# Minibinder substitutions against a cupin domain-containing protein

The target was a cupin domain-containing protein from the TACK group.

Target sequence: MWKIIRSRESNFESYGKGVAEIKRLMRQSSSEGRFEGLGLLKVPSNGIFPKHIHPEREEIYYVLSGSGILMIEDSEVNVSEGDAVYISGNVQHGLKNPSIKDLLVLYATAFK

Starting binder sequence: QNESEEEMEEMLAEMEEALMELVGEEFGPEGSEEELERARRHIENFMEILKAFLEAAEEEEEQ

Predicted complex (target, then binder):
């Protein structure tokens, strides 16, 4: 069973060891289906969402606002508003925002 | 099999509602009408991608 957290009832919280913040809107355990979570990732100006890997998960990112750099394995790729990225569970990834505008990224995750 | 299809459609509808509420809060008070409408279009695009993503994951399970 899935549960929704309304945006006004959810707060941005720090995620990982970087300065990035996350607002979760939905979450589900692996026992309830493949879908895991839905939310908004915020990487402030000069912030970083450090590289990490989730072998048991797949992700979709969608850049809602702003621009930044997707760190994916040993490469860096510019991303901007409207771009979507599929990230396999065995692919190391992160984000950095060298611009002055917040980088807002919608995310969804599924268990493998 | 209509039950899992209906459950996914219900979940996607709730996701879209939550995301539209989110963009209203993030862009509505301070953003222009143009910025708000652009954000809503992004939600629509994201929902198409999200539906395909979840459908693909379901198909892999059946194999």
């Amino acid at each position: 069973m899935w549960k929704i957290i309304r945006s006004r009832e959810s707060n941005f919280e720090s995620y990982g060891k970087g300065v990035a913040e996350i607002k979760r809107l939905m979450r589900q355990s692996s026992s309830e289906g493949r879908f895991e979570g839905l939310g908004l990732l915020k990487v402030p100006s000069n912030g970083i969402f450090p590289k990490h890997i989730h072998p048991e998960r797949e992700e979709i990112y969608y850049v809602l606002s702003g621009s930044g750099i997707l760190m994916i394995e040993d490469s860096e790729v510019n991303v901007s508003e409207g771009d979507a990225v599929y990230i396999s569970g065995n692919v190391q990834h992160g984000l950095k925002n060298p611009s002055i505008k917040d980088l807002l990224v919608l995310y969804a995750t599924a268990f493998k | 099999q209509n039950e899992s299809e209906e459950e996914m459609e219900e979940m996607l509808a709730e996701m879209e509602e939550a995301l539209m509420e989110l963009v209203g809060e993030e862009f509505g008070p301070e953003g222009s009408e143009e910025e708000l409408e652009r954000a809503r279009r992004h939600i629509e695009n994201f929902m198409e991608i999200l539906k395909a993503f979840l459908e693909a994951a379901e198909e892999e399970e059946e194999q």

All structures and effects on binding described here came from computational prediction, not from experiment.

1. The first mutant changed the binder's glutamate 14 to arginine, isoleucine 43 to valine, phenylalanine 46 to proline and leucine 50 to tyrosine. It was far inferior by the score to the starting design, which remained the template. No reliable pose emerged. In helix 1, Glu14 had formed a salt bridge with target Arg6, and in helix 2, Phe46 had rested on target Leu38, Tyr62 and Leu106. Charge reversal and a helix-breaking proline were both plausible causes.

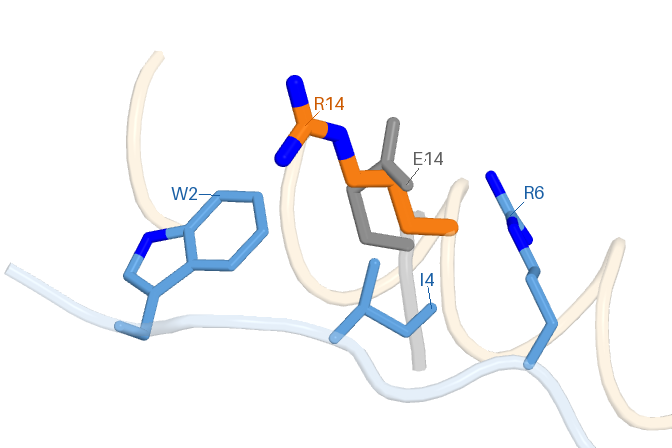
Glutamate 14 (old, gray) to arginine (new, orange) near target Trp2, Ile4 and Arg6 (blue), with the mutant overlaid on the template's pose. The close-ups each come from a single predicted structure, whose polar contacts are dashed; only those that persist from model to model count as bonds in the text.

2. Changing glutamate 25 to glycine, phenylalanine 46 to tyrosine, isoleucine 49 to methionine and glutamate 61 to leucine was predicted to be strongly deleterious. Tyr46 added hydrogen bonds to the target backbone at Tyr107 and Ala108, Met49 reached target Ala84, and Leu61 stayed against target Arg34. Gly25, however, gave up the glutamate's hydrogen bonds to target Ser7 and Arg8 and may have loosened helix 1.

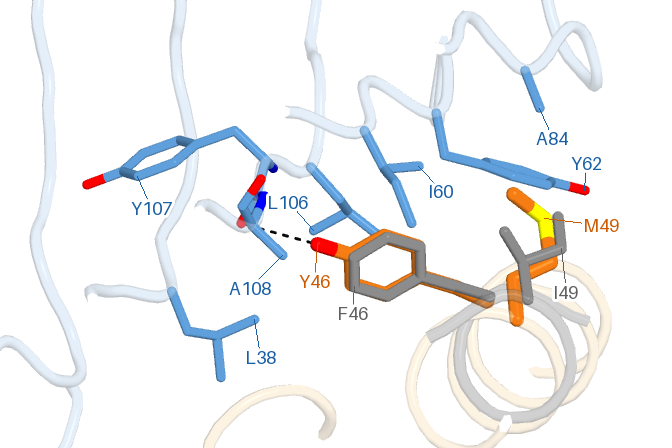
Phenylalanine 46 to tyrosine and isoleucine 49 to methionine, with target Leu38, Ile60, Tyr62, Ala84 and Leu106 to Ala108.

3. Glutamate 60 to arginine, on its own, was superior by the score, and this mutant became the template. Near the end of helix 2, the binder's Glu60 had sat close to the like-charged target Glu58. Arginine formed a salt bridge there instead. Turning repulsion into attraction probably explained the gain, which came despite lost hydrogen bonds to target Tyr62 and Arg34.

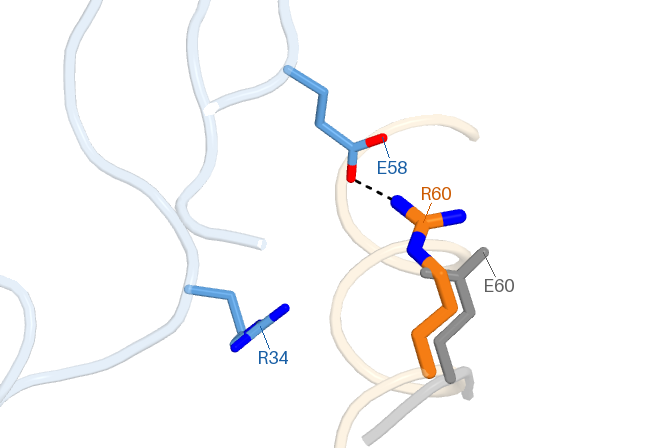
Glutamate 60 to arginine, with target Arg34 and Glu58.

4. The next mutant combined glutamate 14 to phenylalanine, glutamate 17 to glutamine, histidine 42 to phenylalanine and phenylalanine 53 to isoleucine. By the score it was greatly inferior, and its placement was uncertain. Glu17 had paired with target Arg6, and His42 had hydrogen-bonded to target Tyr62 and Glu81, which phenylalanine cannot do. Phe53 had covered a broad patch including target Ile60, Tyr86 and Ala108 to Ala110. Any of these losses could have contributed.

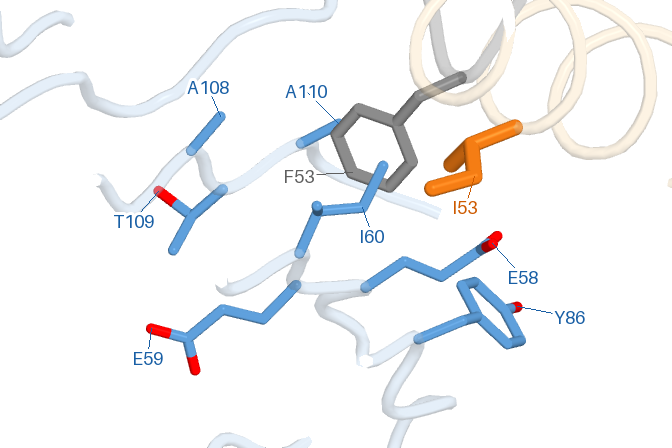
Phenylalanine 53 to isoleucine, with target Glu58 to Ile60, Tyr86 and Ala108 to Ala110.

5. Alanine 18 to isoleucine, glutamate 25 to aspartate, glutamate 26 to leucine and glutamate 61 to alanine were together predicted to be beneficial, and all four entered the template. Ala18 had touched only target Ile4, whereas the larger isoleucine also reached Arg6, Leu25 and Met26. Asp25 kept the hydrogen bond to target Ser7 and exchanged a salt bridge with Lys23 for one with Arg8. Leu26 lay on target Leu40, forgoing another bridge to Lys23, and Ala61 still met target Arg34. Better nonpolar packing may have helped, but no substitution could be credited alone.

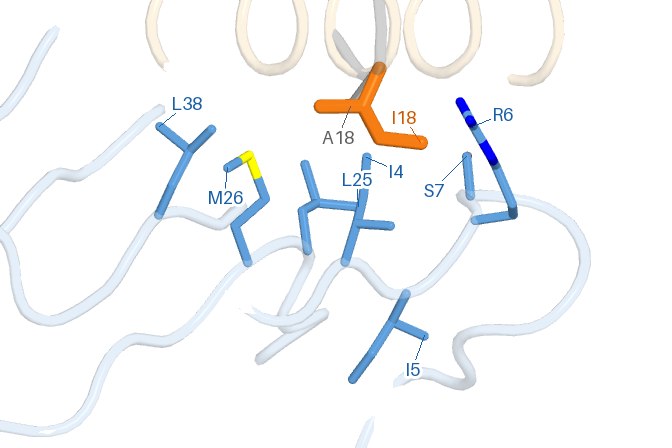
Alanine 18 to isoleucine, with target Ile4 to Ser7, Leu25, Met26 and Leu38.

6. A mutant with methionine 11 to isoleucine, isoleucine 18 to glutamine, histidine 42 to valine and phenylalanine 53 to asparagine was predicted to be highly deleterious. It could not be placed with confidence. Valine could not supply the hydrogen bonds of His42, and the small, polar asparagine was probably a poor replacement for the widely engaged Phe53 ring.

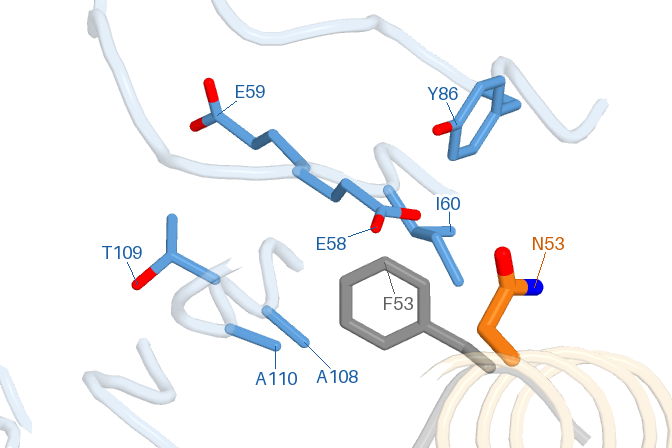
Phenylalanine 53 to asparagine, with target Glu58 to Ile60, Tyr86 and Ala108 to Ala110.

7. Methionine 11 to threonine, glutamate 17 to aspartate, glutamate 21 to leucine and phenylalanine 27 to alanine gave a mutant that was inferior by the score. Thr11 still met target Trp2 and Phe35, and position 17 had little contact to lose. The likelier costs were the hydrogen bond from Glu21 to the backbone of target Ser7 and the packing of Phe27 against target Leu64, both of which disappeared.

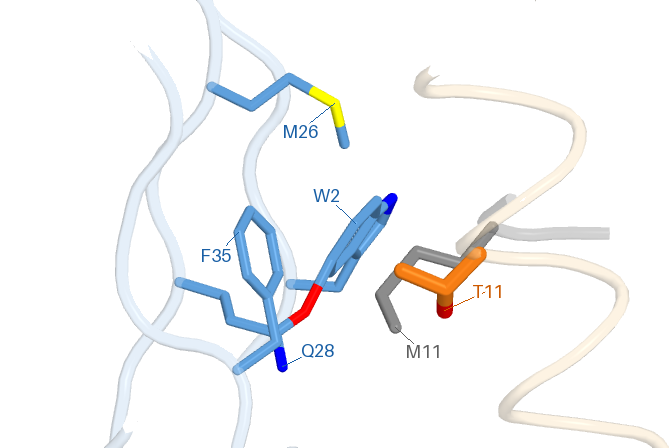
Methionine 11 to threonine, with target Trp2, Met26, Gln28 and Phe35.

8. Substituting methionine 11 to arginine, glutamate 21 to leucine, alanine 39 to serine and alanine 57 to glycine was predicted to be deleterious. Arg11 kept target Phe35 but lost Trp2, and Leu21 only grazed target Ser7. Ser39 remained peripheral. Gly57 made a backbone hydrogen bond to target Arg34, but the binder's Arg60 now lay near that same positive side chain. Poorer aromatic packing and charge repulsion may both have counted.

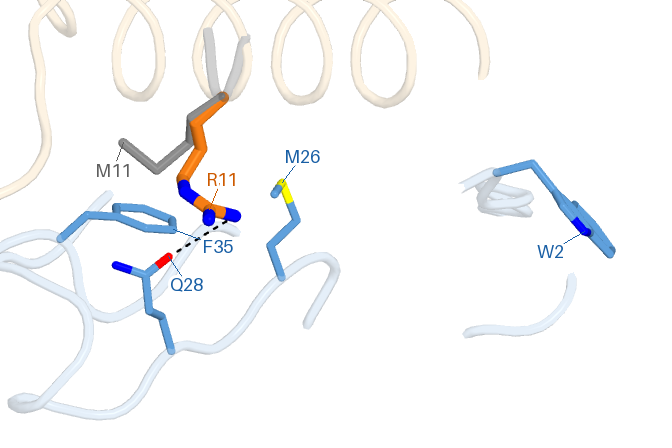
Methionine 11 to arginine, with target Trp2, Met26, Gln28 and Phe35.

9. Glutamine 1 to leucine, methionine 11 to leucine, glutamate 21 to histidine and phenylalanine 46 to tyrosine were jointly predicted to be neutral, so the template stood. Leu1 made no lasting contact, Leu11 preserved the packing on target Trp2 and Phe35, and His21 lost the hydrogen bond to target Ser7. Tyr46 again bonded to the target backbone at Tyr107 and Ala108. Its tolerance here suggested that it had not, alone, caused the decline in mutant 2.

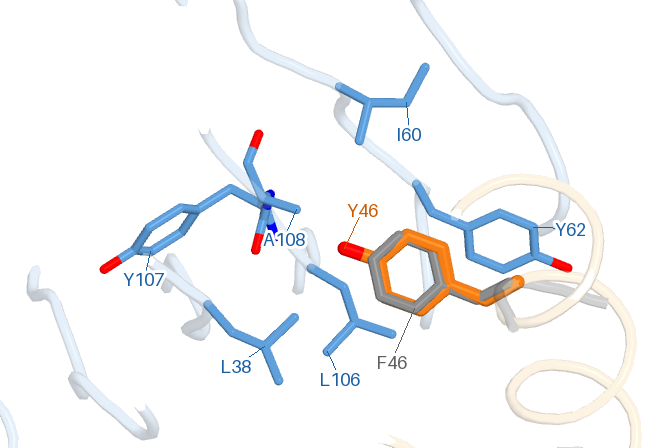
Phenylalanine 46 to tyrosine, with target Leu38, Ile60, Tyr62 and Leu106 to Ala108.

10. The single substitution leucine 22 to aspartate was far inferior by the score. From helix 1, Leu22 had nestled against target Lys23, Leu25 and Leu40. Aspartate gained a salt bridge with Lys23 but lost Leu40, and the neighboring binder Glu21 came away from target Ser7. The ion pair apparently could not repay the cost of placing a charge on a largely hydrophobic surface.

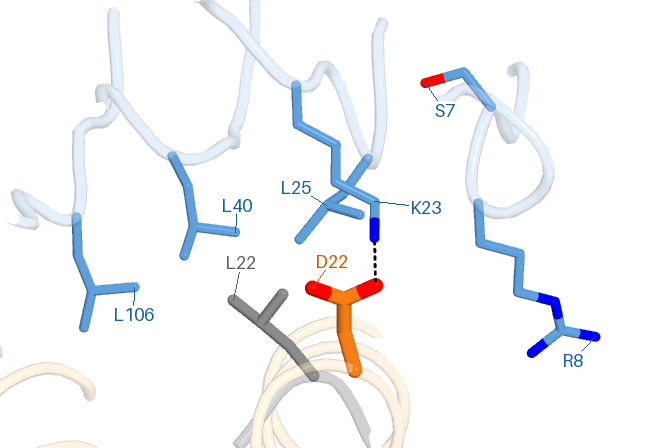
Leucine 22 to aspartate, with target Ser7, Arg8, Lys23, Leu25, Leu40 and Leu106.

11. In combination, glutamate 14 to arginine, glutamate 21 to phenylalanine, phenylalanine 27 to aspartate and isoleucine 49 to leucine were predicted to be deleterious. Arg14 retained target Trp2 but not Ile4, Phe21 traded target Ser7 for Arg8, and Leu49 stayed on target Tyr62. Asp27 left target Leu64. As in mutant 7, removing the Phe27 ring accompanied a decline, though it was never tested alone.

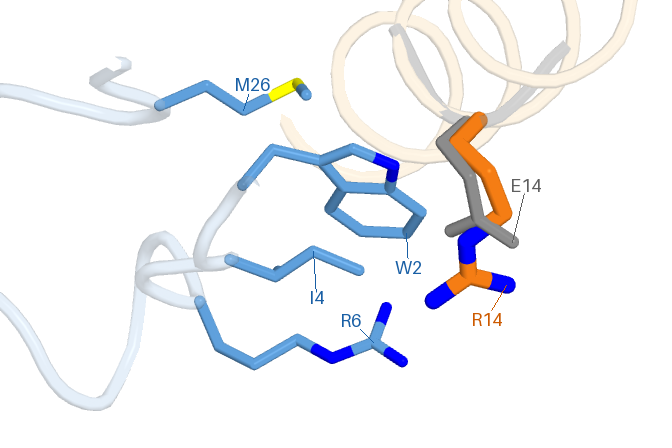
Glutamate 14 to arginine, with target Trp2, Ile4, Arg6 and Met26.

12. Isoleucine 18 to lysine was roughly level with the template by the score and was not kept. Lysine lost target Ile4 and Arg6 but still lay along Leu25 and Met26, presumably using the hydrocarbon part of its side chain. The position therefore seemed not to require isoleucine specifically.

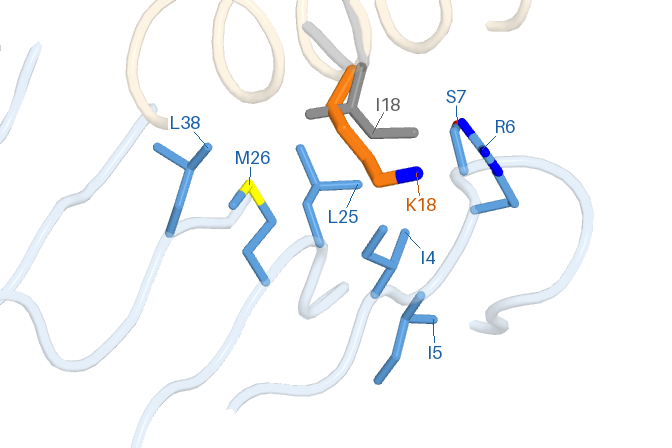
Isoleucine 18 to lysine, with target Ile4 to Ser7, Leu25, Met26 and Leu38.

13. Glutamate 17 to lysine was predicted to be neutral and was not adopted. It put a positive charge near target Arg6, which Glu17 had only brushed in this template. A flexible side chain at the rim can probably tolerate such a neighbor by remaining solvated.

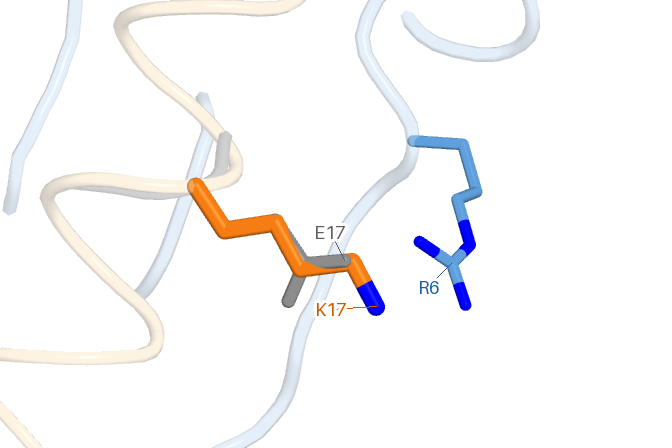
Glutamate 17 to lysine, with target Arg6.

14. Tested alone, phenylalanine 53 to isoleucine was inferior by the score. The ring had spanned target Glu58 to Ile60, Tyr86 and Ala108 to Ala110, whereas isoleucine reached only Ile60. Nearby, binder Leu54 lost target Phe35, and Ala57 lost target Arg34. Hydrophobicity alone seemed insufficient without a large, flat side chain. The decline was smaller than in mutant 4, suggesting that the other substitutions there had also mattered.

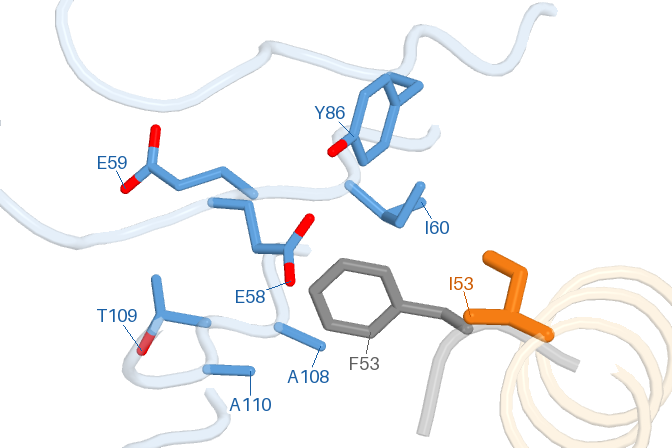
Phenylalanine 53 to isoleucine, with target Glu58 to Ile60, Tyr86 and Ala108 to Ala110.

15. A mutant carrying glutamate 10 to leucine, leucine 19 to tyrosine, alanine 57 to glutamine and arginine 60 to tyrosine was predicted to be strongly deleterious. Leu10 scarcely met target Trp2. Tyr19 added backbone hydrogen bonds to target Gly39 and Tyr107, and Gln57 bonded to target Arg34 and Glu58. However, the Arg60 salt bridge vanished, binder Phe46 lost target Leu38, and Phe53 lost target Ala108 and Thr109. The bulky Tyr19 may have crowded the core, so that extra contacts came at the expense of fit.

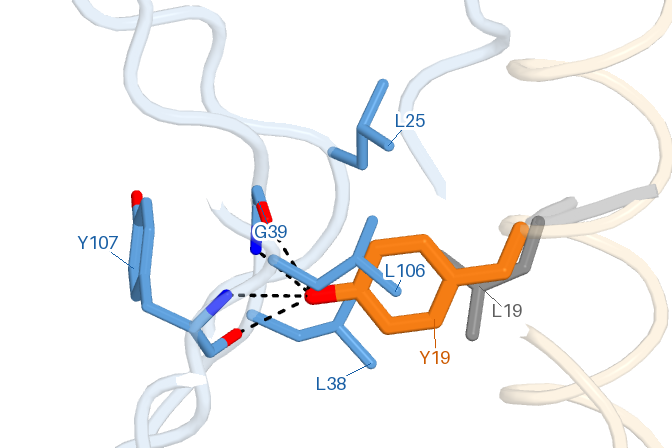
Leucine 19 to tyrosine, with target Leu25, Leu38, Gly39, Leu106 and Tyr107.

16. Methionine 11 to tyrosine, methionine 15 to isoleucine, glutamate 17 to aspartate and isoleucine 18 to methionine made the binder inferior by the score. Tyr11 gained target Ile4, Asp17 made no lasting contact, and Met18 lost target Met26. Met15 had reached target Met26, Phe35 and Leu38, but the shorter, branched isoleucine kept only Phe35. Binder Leu19 also left Leu38, so thinner packing over this patch was a possible cause.

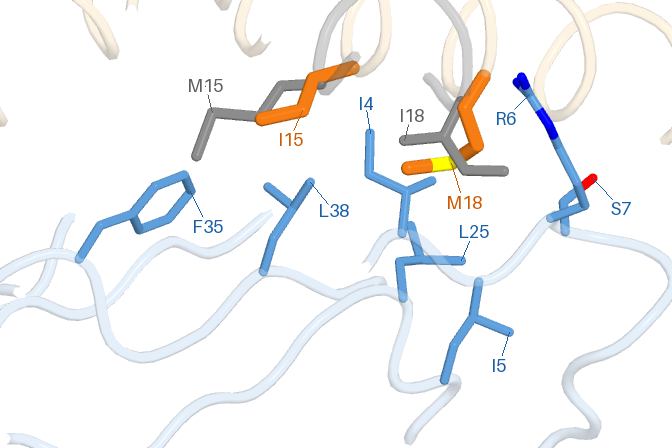
Isoleucine 18 to methionine and methionine 15 to isoleucine, with target Ile4 to Ser7, Leu25, Phe35 and Leu38.

17. Glutamine 1 to methionine was predicted to be neutral, leaving the template unchanged. Neither side chain engaged the target from the binder's N-terminal loop.

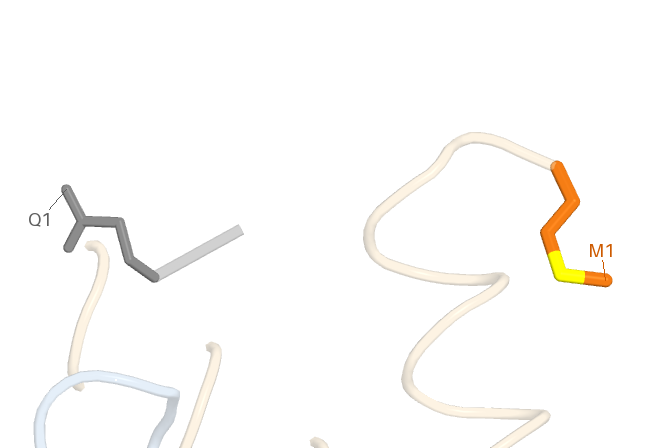
Glutamine 1 to methionine, with the old binder overlaid on the new pose and no target residue close enough to draw.

The best design was mutant 5, which carried Ile18, Asp25, Leu26, Arg60 and Ala61. It was far superior to the starting design by the score, and its interface was predicted with confidence.

Final binder sequence: QNESEEEMEEMLAEMEEILMELVGDLFGPEGSEEELERARRHIENFMEILKAFLEAAEERAEQ

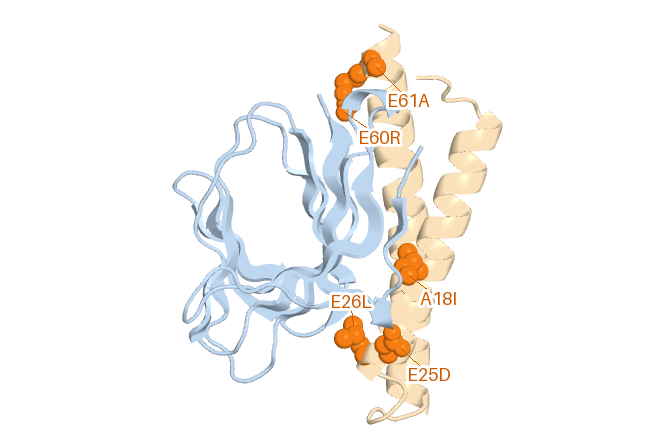
The final complex, with the target in pale blue, the binder in pale orange and side chains that differ from the start as orange spheres.

Overall, the predictions favored two helices laying nonpolar side chains across the target's strands. Single substitutions gave the clearest evidence: for leucine at binder position 22, against target Leu25 and Leu40; for an aromatic ring at 53, against target Ile60, Tyr86 and Ala108 to Ala110; and for arginine at 60, opposite target Glu58.

Combined substitutions suggested, less firmly, keeping binder Met15 and Leu19 over target Leu38, Phe27 on target Leu64, and methionine or leucine at 11 against target Trp2 and Phe35. They also supported phenylalanine or tyrosine at 46, His42 for hydrogen bonds to target Tyr62 and Glu81, and an acidic residue at 25 beside target Ser7 and Arg8. Positions 1, 17 and 18 tolerated some change.

The predictions disfavored a charge at binder position 22, a smaller side chain at 53 and an acid at 60. Mutants with proline or glycine in a helix, or tyrosine at 19, also fared poorly, and new hydrogen bonds or salt bridges did not rescue those that lost core packing.